Biochemist: Which surface of the target, ORF066, does this nanobody cover?

Structural biologist: Helical faces, a neighbouring stretch of strand and an acidic loop. All structures and binding outcomes here are computed, not measured.

Biochemist: The target sequence is: MTPEQTNALTLIYYYLRQEAADDYETYEHATIKKDGNVEMIEISREQHLEEAMKWAVQEIEKQFKLVPEPNKPTIERN

The starting nanobody is: QVQLQESGGGLVQAGGSLRLSCAASGRDISSLLMAWFRQTPGKEREFVAAIQMSDGSTLYADSVKGRLTISRGNAKNTVSLQMNVLKPDDTAVYYCAAGPPGDYDSIAYWGQGTQVTVSS

In silico complex, binder last:
């Protein structure tokens, strides 16, 4: 693994570990719009954790150049 | 649970300076994206600045570039906002916030806010 890949796994690990330990029921999520203003939405913990998992998958795919298609290298699930 | 507490707000003359601080408890922030936002009454909250705590890289809103500086704080588990050449338009409640590294669309942890008032 490259130093960049090792760093990415470390950041993913620490973030997800803390998210699993968190116990808020709802979260105020912010999306920054093009004009710099912020759209605020309240989401459930389930939705928040889905976003955290999506972020983590995207970071893994980016750093390891994974392709989740048949006949190509895929993310191993076993 | 993560808790974020801002401090350092107050009243300052135009052209003056303030240093805001955000202390985190309940979670280590050294690998998070940390950010400052601000809001005036009757307006939407807006992005000010962000720092990737792991490597110190930063991003600023155009309206504050060159005047405000986000940095890791001197104390453990803190982030700071140095505010220079302040303008009346900088008057707002300033919020410290946190999210996953490199992702502005998942900021989900917020402080209570600290008032900054810039008089002309």
């Amino acid at each position: 693994m490259t130093p960049e890949q090792t760093n990415a796994l470390t950041l993913i690990y620490y973030y997800l570990r803390q998210e699993a330990a968190d116990d808020y029921e709802t979260y105020e999520h912010a999306t920054i719009k093009k004009d710099g203003n912020v759209e605020m939405i309240e989401i459930s913990r389930e939705q928040h954790l889905e976003e955290a998992m999506k972020w983590a998958v995207q970071e893994i795919e980016k750093q390891f150049k994974l392709v989740p298609e048949p006949n190509k290298p895929t993310i191993e699930r076993n | 649970q993560v808790q974020l507490q801002e401090s350092g707000g107050g009243l300052v003359q135009a052209g003056g300076s303030l240093r805001l601080s955000c202390a985190a408890s309940g979670r280590d922030i050294s690998s998070l994206l940390m950010a400052w936002f601000r809001q005036t009454p009757g307006k939407e909250r807006e992005f000010v600045a962000a720092i990737q705590m792991s490597d110190g890289s930063t991003l600023y809103a155009d309206s504050v570039k060159g005047r405000l500086t986000i940095s890791r704080g001197n104390a453990k588990n803190t982030v700071s906002l140095q505010m220079n050449v302040l303008k009346p338009d900088d008057t707002a409640v300033y919020y410290c916030a946190a999210g996953p590294p490199g992702d502005y669309d998942s900021i989900a942890y917020w402080g209570q806010g600290t008032q900054v008032t810039v008089s002309s």

Numbering runs sequentially along each chain, not by an antibody scheme. Each step replaces binder residues in the incumbent, the best design so far.

We begin with p.Asp105Phe+p.Ile107Pro in CDR3. Asp105 grazes target Ala30, Thr31 and Ile32; Ile107 makes a backbone hydrogen bond with Ala30. Stronger binder, weaker, or no change?

Structural biologist: A weaker binder, as predicted. Phe105 packs against target Ile32 and Pro107 keeps the backbone bond, but binder Asp103 leaves target Trp55. Proline may constrain the loop awkwardly.

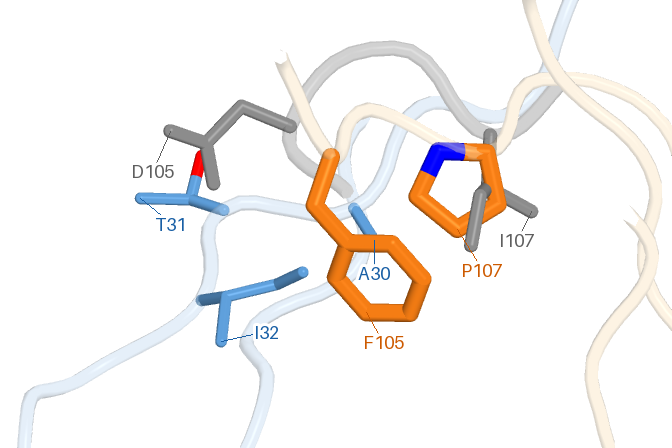
Replacements p.Asp105Phe+p.Ile107Pro beside target Ala30, Thr31 and Ile32, with old side chains gray, new ones orange and target residues blue. Only one of the repeated predictions is pictured each time, with dashes for its possible hydrogen bonds; the text counts only contacts that most of the models share.

Biochemist: In CDR3, Gly99 brushes target Tyr15 and Asp103 rests on Trp55. Does p.Gly99Ala+p.Asp103Asn gain or lose affinity?

Structural biologist: It loses much of its predicted affinity, and no reliable complex emerges. Position 99 may lack room for even a methyl group, though the lost charge could also matter.

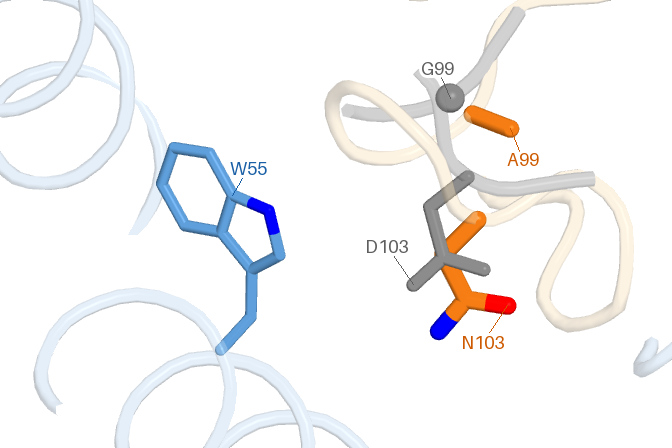
Replacements p.Gly99Ala+p.Asp103Asn with target Trp55.

Biochemist: What would you expect from p.Ser31Leu+p.Gly99Val? Ser31, in CDR1, skims target Leu11 and Tyr14, and Gly99 skims Tyr15.

Structural biologist: Expect far weaker binding, with no trustworthy pose. Glycine allows backbone angles that branched valine resists, which may contribute.

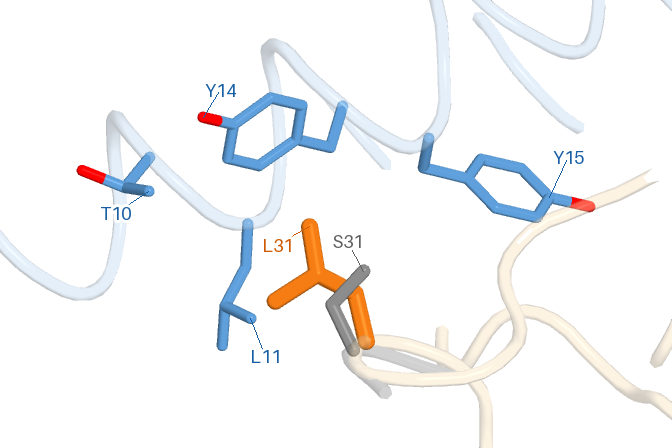
Replacement p.Ser31Leu, overlaid on the earlier pose, near target Leu11, Tyr14 and Tyr15.

Biochemist: Next is p.Ser31Phe+p.Pro101Met+p.Tyr109Met. Ser31 makes only glancing contact. In CDR3, Pro101 packs against target Leu11, Tyr15 and Trp55, while Tyr109 hydrogen-bonds to Glu19 and Asp22 and lies against Tyr24 and Tyr27. Beneficial, detrimental or neutral?

Structural biologist: Severely detrimental in the prediction, which cannot place the binder with confidence. Methionine offers neither proline's rigidity nor tyrosine's hydroxyl, so either loss could be responsible.

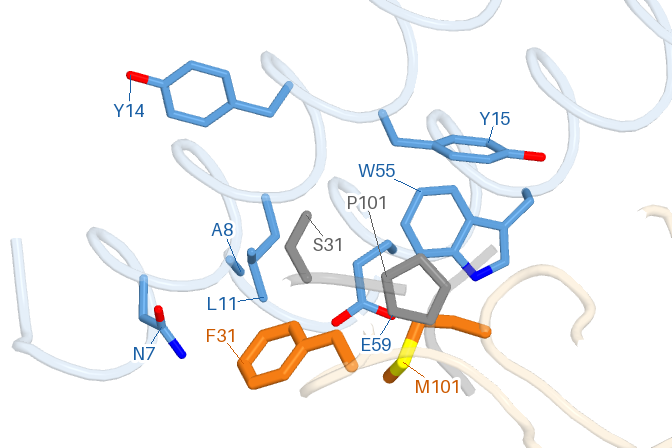
Replacements p.Ser31Phe+p.Pro101Met near target Leu11, Tyr14, Tyr15 and Trp55.

Biochemist: Can p.Gly99Tyr+p.Ser106Tyr+p.Ile107Phe out-bind the incumbent? Gly99 grazes target Tyr15, Ser106 grazes His29 and Ala30, and Ile107 bonds to Ala30 through its backbone.

Structural biologist: No, it is predicted to fall far short, without a dependable pose. So many new rings may overcrowd CDR3.

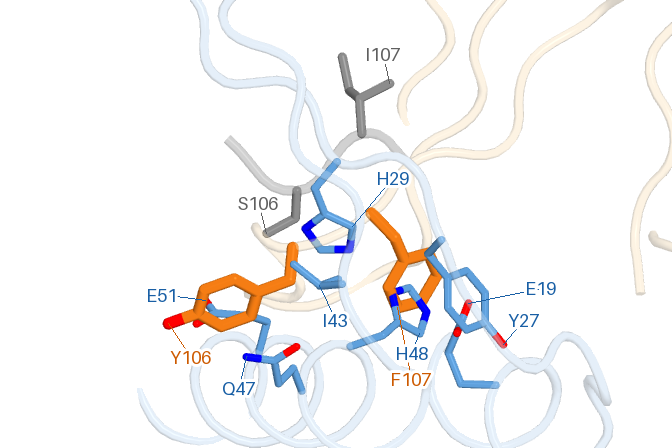
Replacements p.Ser106Tyr+p.Ile107Phe, overlaid on the earlier pose, near target Tyr27, His29, His48 and Glu51.

Biochemist: Could p.Ser31Asn+p.Tyr109Phe boost binding? Ser31 skims target Leu11 and Tyr14; Tyr109 hydrogen-bonds to Glu19 and Asp22.

Structural biologist: No, it likely reduces binding in the model. Asn31 packs against target Leu11, and Phe109 still lies against Glu19 and Tyr27, but the hydrogen bonds and the Tyr24 contact disappear. I infer that these carboxylates favor a hydrogen-bond donor.

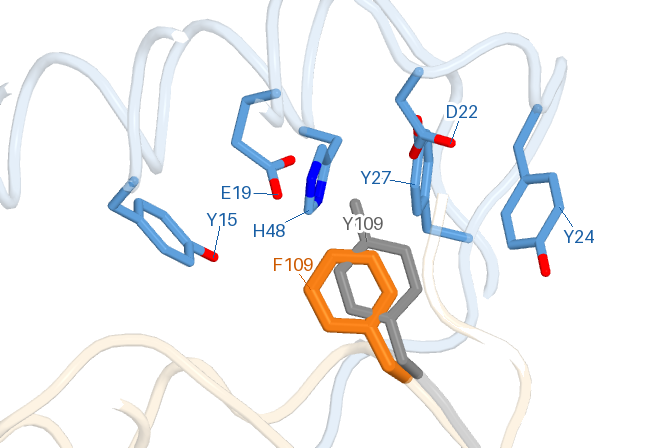
Replacement p.Tyr109Phe among target Glu19, Asp22, Tyr24 and Tyr27.

Biochemist: Sort p.Arg27Gly+p.Gly99Leu+p.Tyr109His as stronger, weaker or unchanged. CDR1's Arg27 contacts target Tyr15 and Gln18 and salt-bridges Glu19. Gly99 brushes Tyr15, and Tyr109 bonds to Glu19 and Asp22.

Structural biologist: Much weaker, by prediction, with no credible placement. Stripping away arginine, filling position 99 and shortening the donor at 109 are all plausible causes.

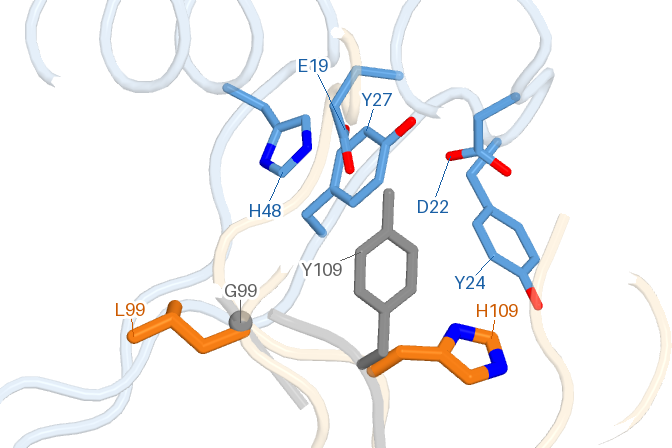
Replacements p.Gly99Leu+p.Tyr109His, overlaid on the earlier pose, near target Glu19, Asp22 and Tyr27.

Biochemist: Does p.Ser31Thr+p.Ile107Thr+p.Tyr109Asp gain or lose affinity? Ser31 skims target Leu11, Ile107 holds the Ala30 backbone, and Tyr109 engages Glu19 and Asp22.

Structural biologist: Computed affinity drops sharply, and the pose is unreliable. Asp109 would bring negative charge to those target carboxylates, so repulsion is a reasonable suspect.

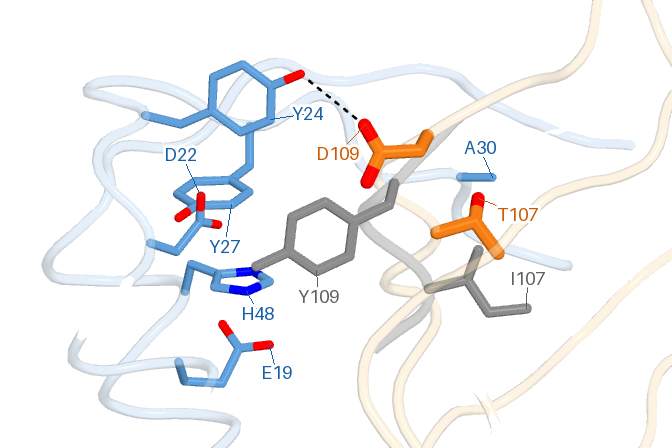
Replacements p.Ile107Thr+p.Tyr109Asp near target Glu19, Asp22 and Ala30.

Biochemist: What should p.Asp105Glu+p.Ile107Arg do? Asp105 grazes the target strand from Ala30 to Ile32, and Ile107 pairs with the Ala30 backbone.

Structural biologist: Expect weaker binding. Glu105 remains peripheral. Arg107 packs against target His29 and salt-bridges Glu51, but loses the backbone bond, while binder Ala108 leaves His29. The new salt bridge apparently cannot make up for disturbed strand pairing.

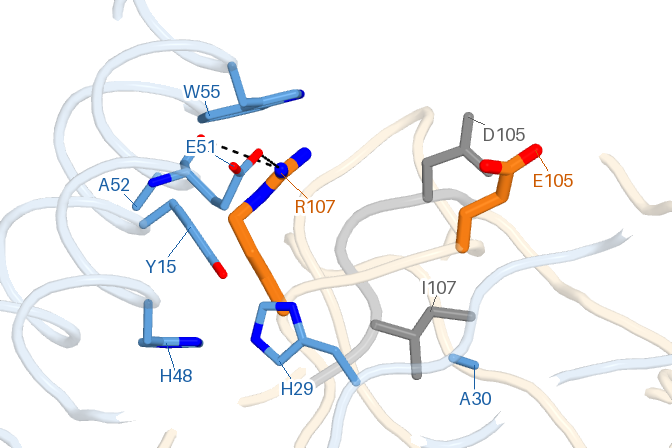
Replacements p.Asp105Glu+p.Ile107Arg near target His29, Ala30 and Glu51, with the old binder overlaid on the new pose.

Biochemist: Choose a label for p.Pro101Val+p.Asp103Gln+p.Tyr109Thr: beneficial, detrimental or neutral. Pro101 and Asp103 both rest on target Trp55, and Tyr109 bonds to Glu19 and Asp22.

Structural biologist: Predicted to be heavily detrimental, with no convincing complex. Valine may loosen the loop, and threonine is probably too short to reach the acids.

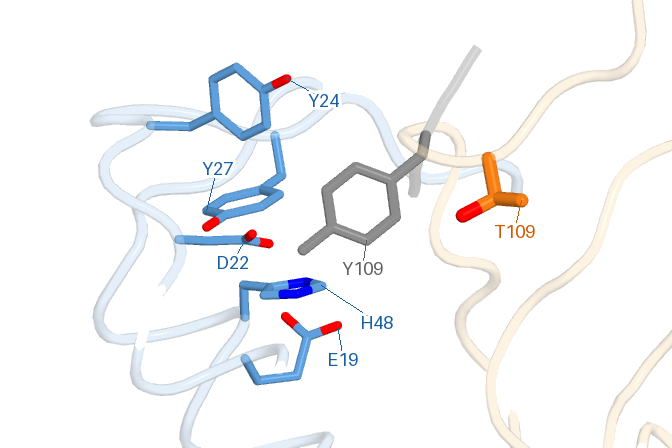
Replacement p.Tyr109Thr near target Glu19, Asp22, Tyr24 and Tyr27.

Biochemist: Can p.Ser31Phe+p.Ser106Asn out-bind the incumbent? Ser31 skims target Leu11 and Tyr14; Ser106 skims His29 and Ala30.

Structural biologist: Yes, it is predicted to, and becomes the incumbent. Phe31 packs against target Leu11 and Tyr14, while Asn106 lies against His29 and hydrogen-bonds to it. Both plausibly turn glancing contacts into useful ones, so neither gets sole credit. The earlier Phe31 variant therefore probably suffered from its methionines.

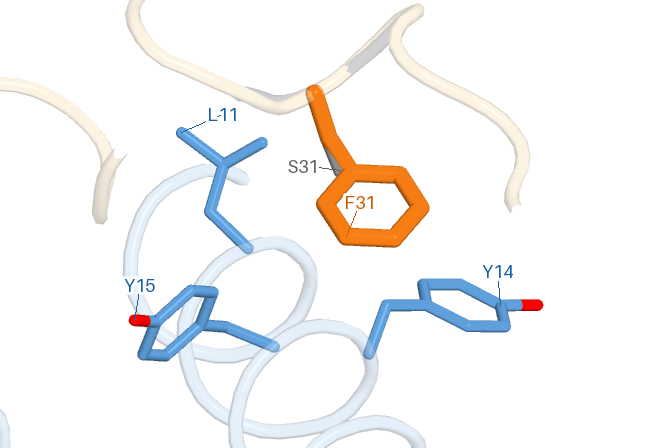
Replacement p.Ser31Phe beside target Leu11, Tyr14 and Tyr15.

Biochemist: Could p.Tyr104Ile+p.Ile107Trp boost binding? CDR3's Tyr104 brushes target Ala30 and Ile32, and Ile107 keeps its backbone bond to Ala30.

Structural biologist: No, predicted binding stays about level, so the incumbent stands. Ile104 only grazes target Ile32; Trp107 retains the bond and adds packing on Ala30. Perhaps the backbone matters more here than side-chain size.

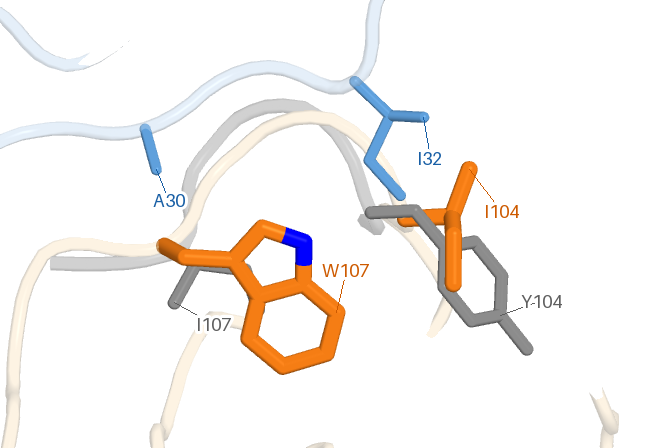
Replacements p.Tyr104Ile+p.Ile107Trp beside target Ala30 and Ile32.

Biochemist: Is p.Phe31Leu+p.Asn106Tyr stronger, weaker or unchanged? Phe31 lies against target Leu11 and Tyr14, and Asn106 bonds to His29.

Structural biologist: Weaker, in the model. Leu31 keeps the same partners, but Tyr106 trades target His29 for packing on Trp55 and a hydrogen bond to Gln58. Binder Asp103 stops packing on Trp55, as does binder Tyr109 on target Glu19. The larger ring may displace CDR3, though leucine could also pack less well.

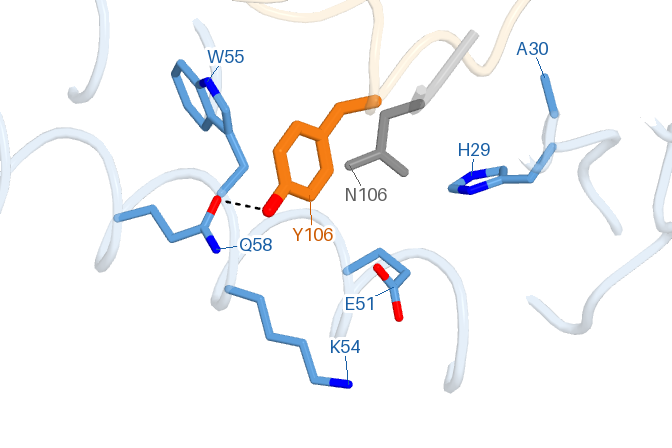
Replacement p.Asn106Tyr near target His29, Trp55 and Gln58.

Biochemist: Does p.Asp28Thr+p.Tyr109Lys gain or lose affinity? CDR1's Asp28 has no steady partner. Tyr109 now hydrogen-bonds to target Glu19, Asp22 and His48 and packs against Tyr24 and Tyr27.

Structural biologist: It gains predicted affinity and takes over as incumbent. Lys109 salt-bridges target Glu19 and Asp22 while still lying against both tyrosines, although binder Arg27 gives up its Glu19 bridge. Thr28 just brushes target Gln18. A long, positive donor seems well suited to this acidic patch, but removing Asp28's charge may also help.

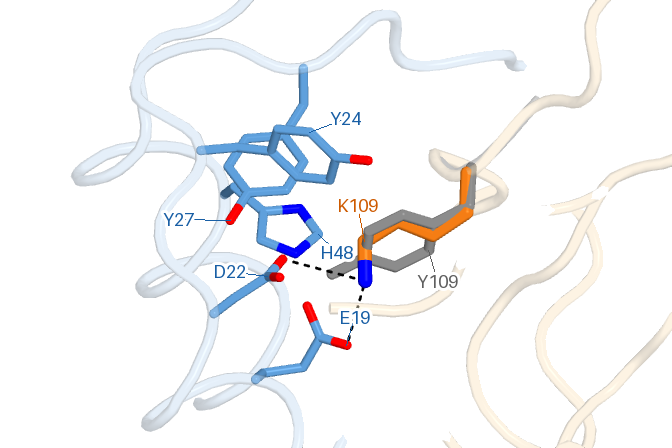
Replacement p.Tyr109Lys among target Glu19, Asp22, Tyr24 and Tyr27.

Biochemist: What would you expect from p.Pro101Thr+p.Asn106Ser? Pro101 nestles against target Leu11, Tyr15 and Trp55, and Asn106 bonds to His29.

Structural biologist: Expect much weaker binding, with no secure pose. The starting design docks with Ser106, so losing proline's shape and hydrophobic packing is the likelier cause.

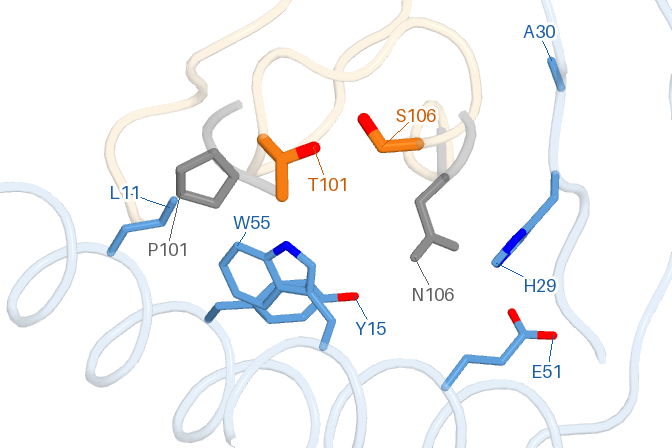
Replacements p.Pro101Thr+p.Asn106Ser near target Leu11, Tyr15, His29 and Trp55.

Biochemist: Is p.Leu33Asn+p.Ile107Val+p.Ala108Ser beneficial, detrimental or neutral? CDR1's Leu33 has no lasting target contact, Ile107 pairs with target Ala30, and Ala108 packs against Tyr27 and His29.

Structural biologist: Beneficial, as computed, giving a new incumbent. Asn33 stays uninvolved, Val107 preserves the backbone bond, and Ser108 touches the target only lightly. Binder Asp105 gains a backbone bond to target Ile32, and binder Asn106 bonds to Thr31. Meanwhile the framework loses its salt bridge to target Lys33 and its backbone bond to Val38, and binder Asp103 leaves Trp55. Closer strand pairing may outweigh those losses, but the contacts don't reveal which replacement is responsible.

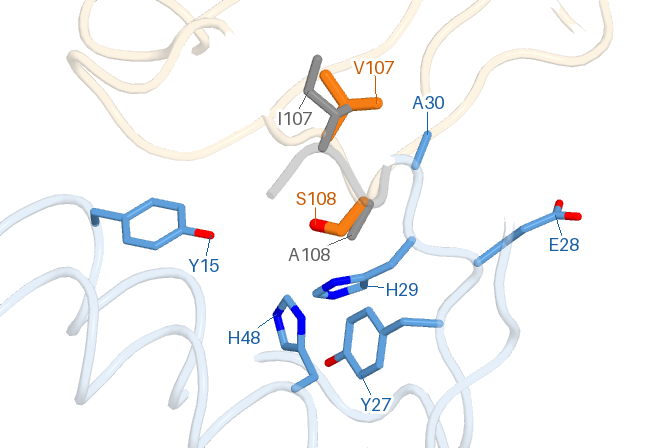
Replacements p.Ile107Val+p.Ala108Ser near target Tyr27, Glu28, His29 and Ala30.

Biochemist: Can p.Gly99Phe+p.Pro100Met+p.Lys109Val out-bind the incumbent? Gly99 grazes target Tyr15, Pro100 packs against Tyr15 and Trp55, and Lys109 bridges Glu19 and Asp22.

Structural biologist: No, its predicted binding falls far short, and its placement is uncertain. Valine cannot form those salt bridges, and the other replacements probably reshape the loop.

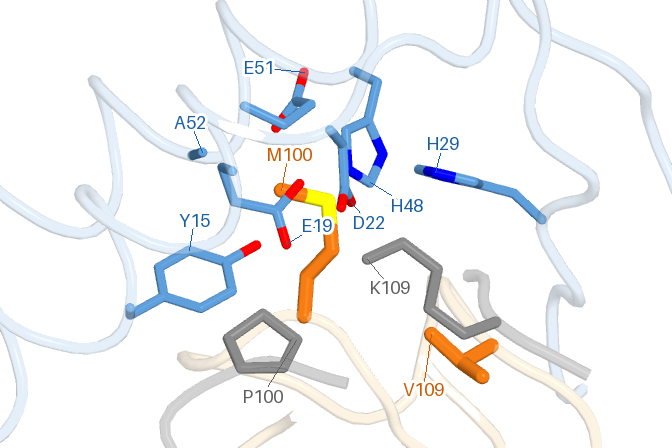
Replacements p.Pro100Met+p.Lys109Val near target Tyr15, Glu19 and Asp22.

Biochemist: Which design comes out best overall?

Structural biologist: The one carrying p.Asp28Thr+p.Ser31Phe+p.Leu33Asn+p.Ser106Asn+p.Ile107Val+p.Ala108Ser+p.Tyr109Lys. It has a confidently modelled interface and is predicted to bind far better than the start.

Its sequence is: QVQLQESGGGLVQAGGSLRLSCAASGRTISFLNMAWFRQTPGKEREFVAAIQMSDGSTLYADSVKGRLTISRGNAKNTVSLQMNVLKPDDTAVYYCAAGPPGDYDNVSKWGQGTQVTVSS

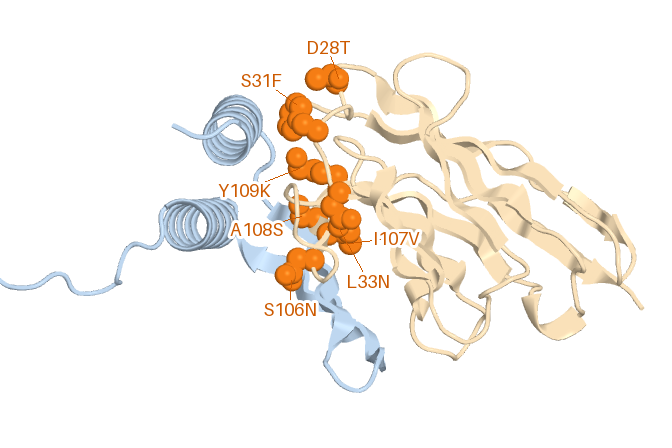
The whole final complex, with the target pale blue, the binder pale orange and side chains that differ from the start as orange spheres.

Biochemist: So what does this target want from a binder?

Structural biologist: The predictions favor hydrophobic packing on the helices: binder Pro100 and Pro101 against target Tyr15 and Trp55, and Phe31 against Tyr14, Tyr15 and Gln18. At the acidic patch they favor a long, positive side chain, with binder Lys109 reaching target Glu19 and Asp22.

Along the strand, they favor backbone bonds from binder Asp105 and Val107 to target Ile32 and Ala30, with a small polar residue, Asn106, bonding to Thr31. Framework Phe37 and Phe47 cover target Ile32, and framework Trp110 covers Ala30 and Met40.

They disfavor replacing Gly99 or either proline, putting short, acidic or nonpolar residues at 109, and disturbing the strand pairing. Every step combines replacements, so these preferences remain inferences.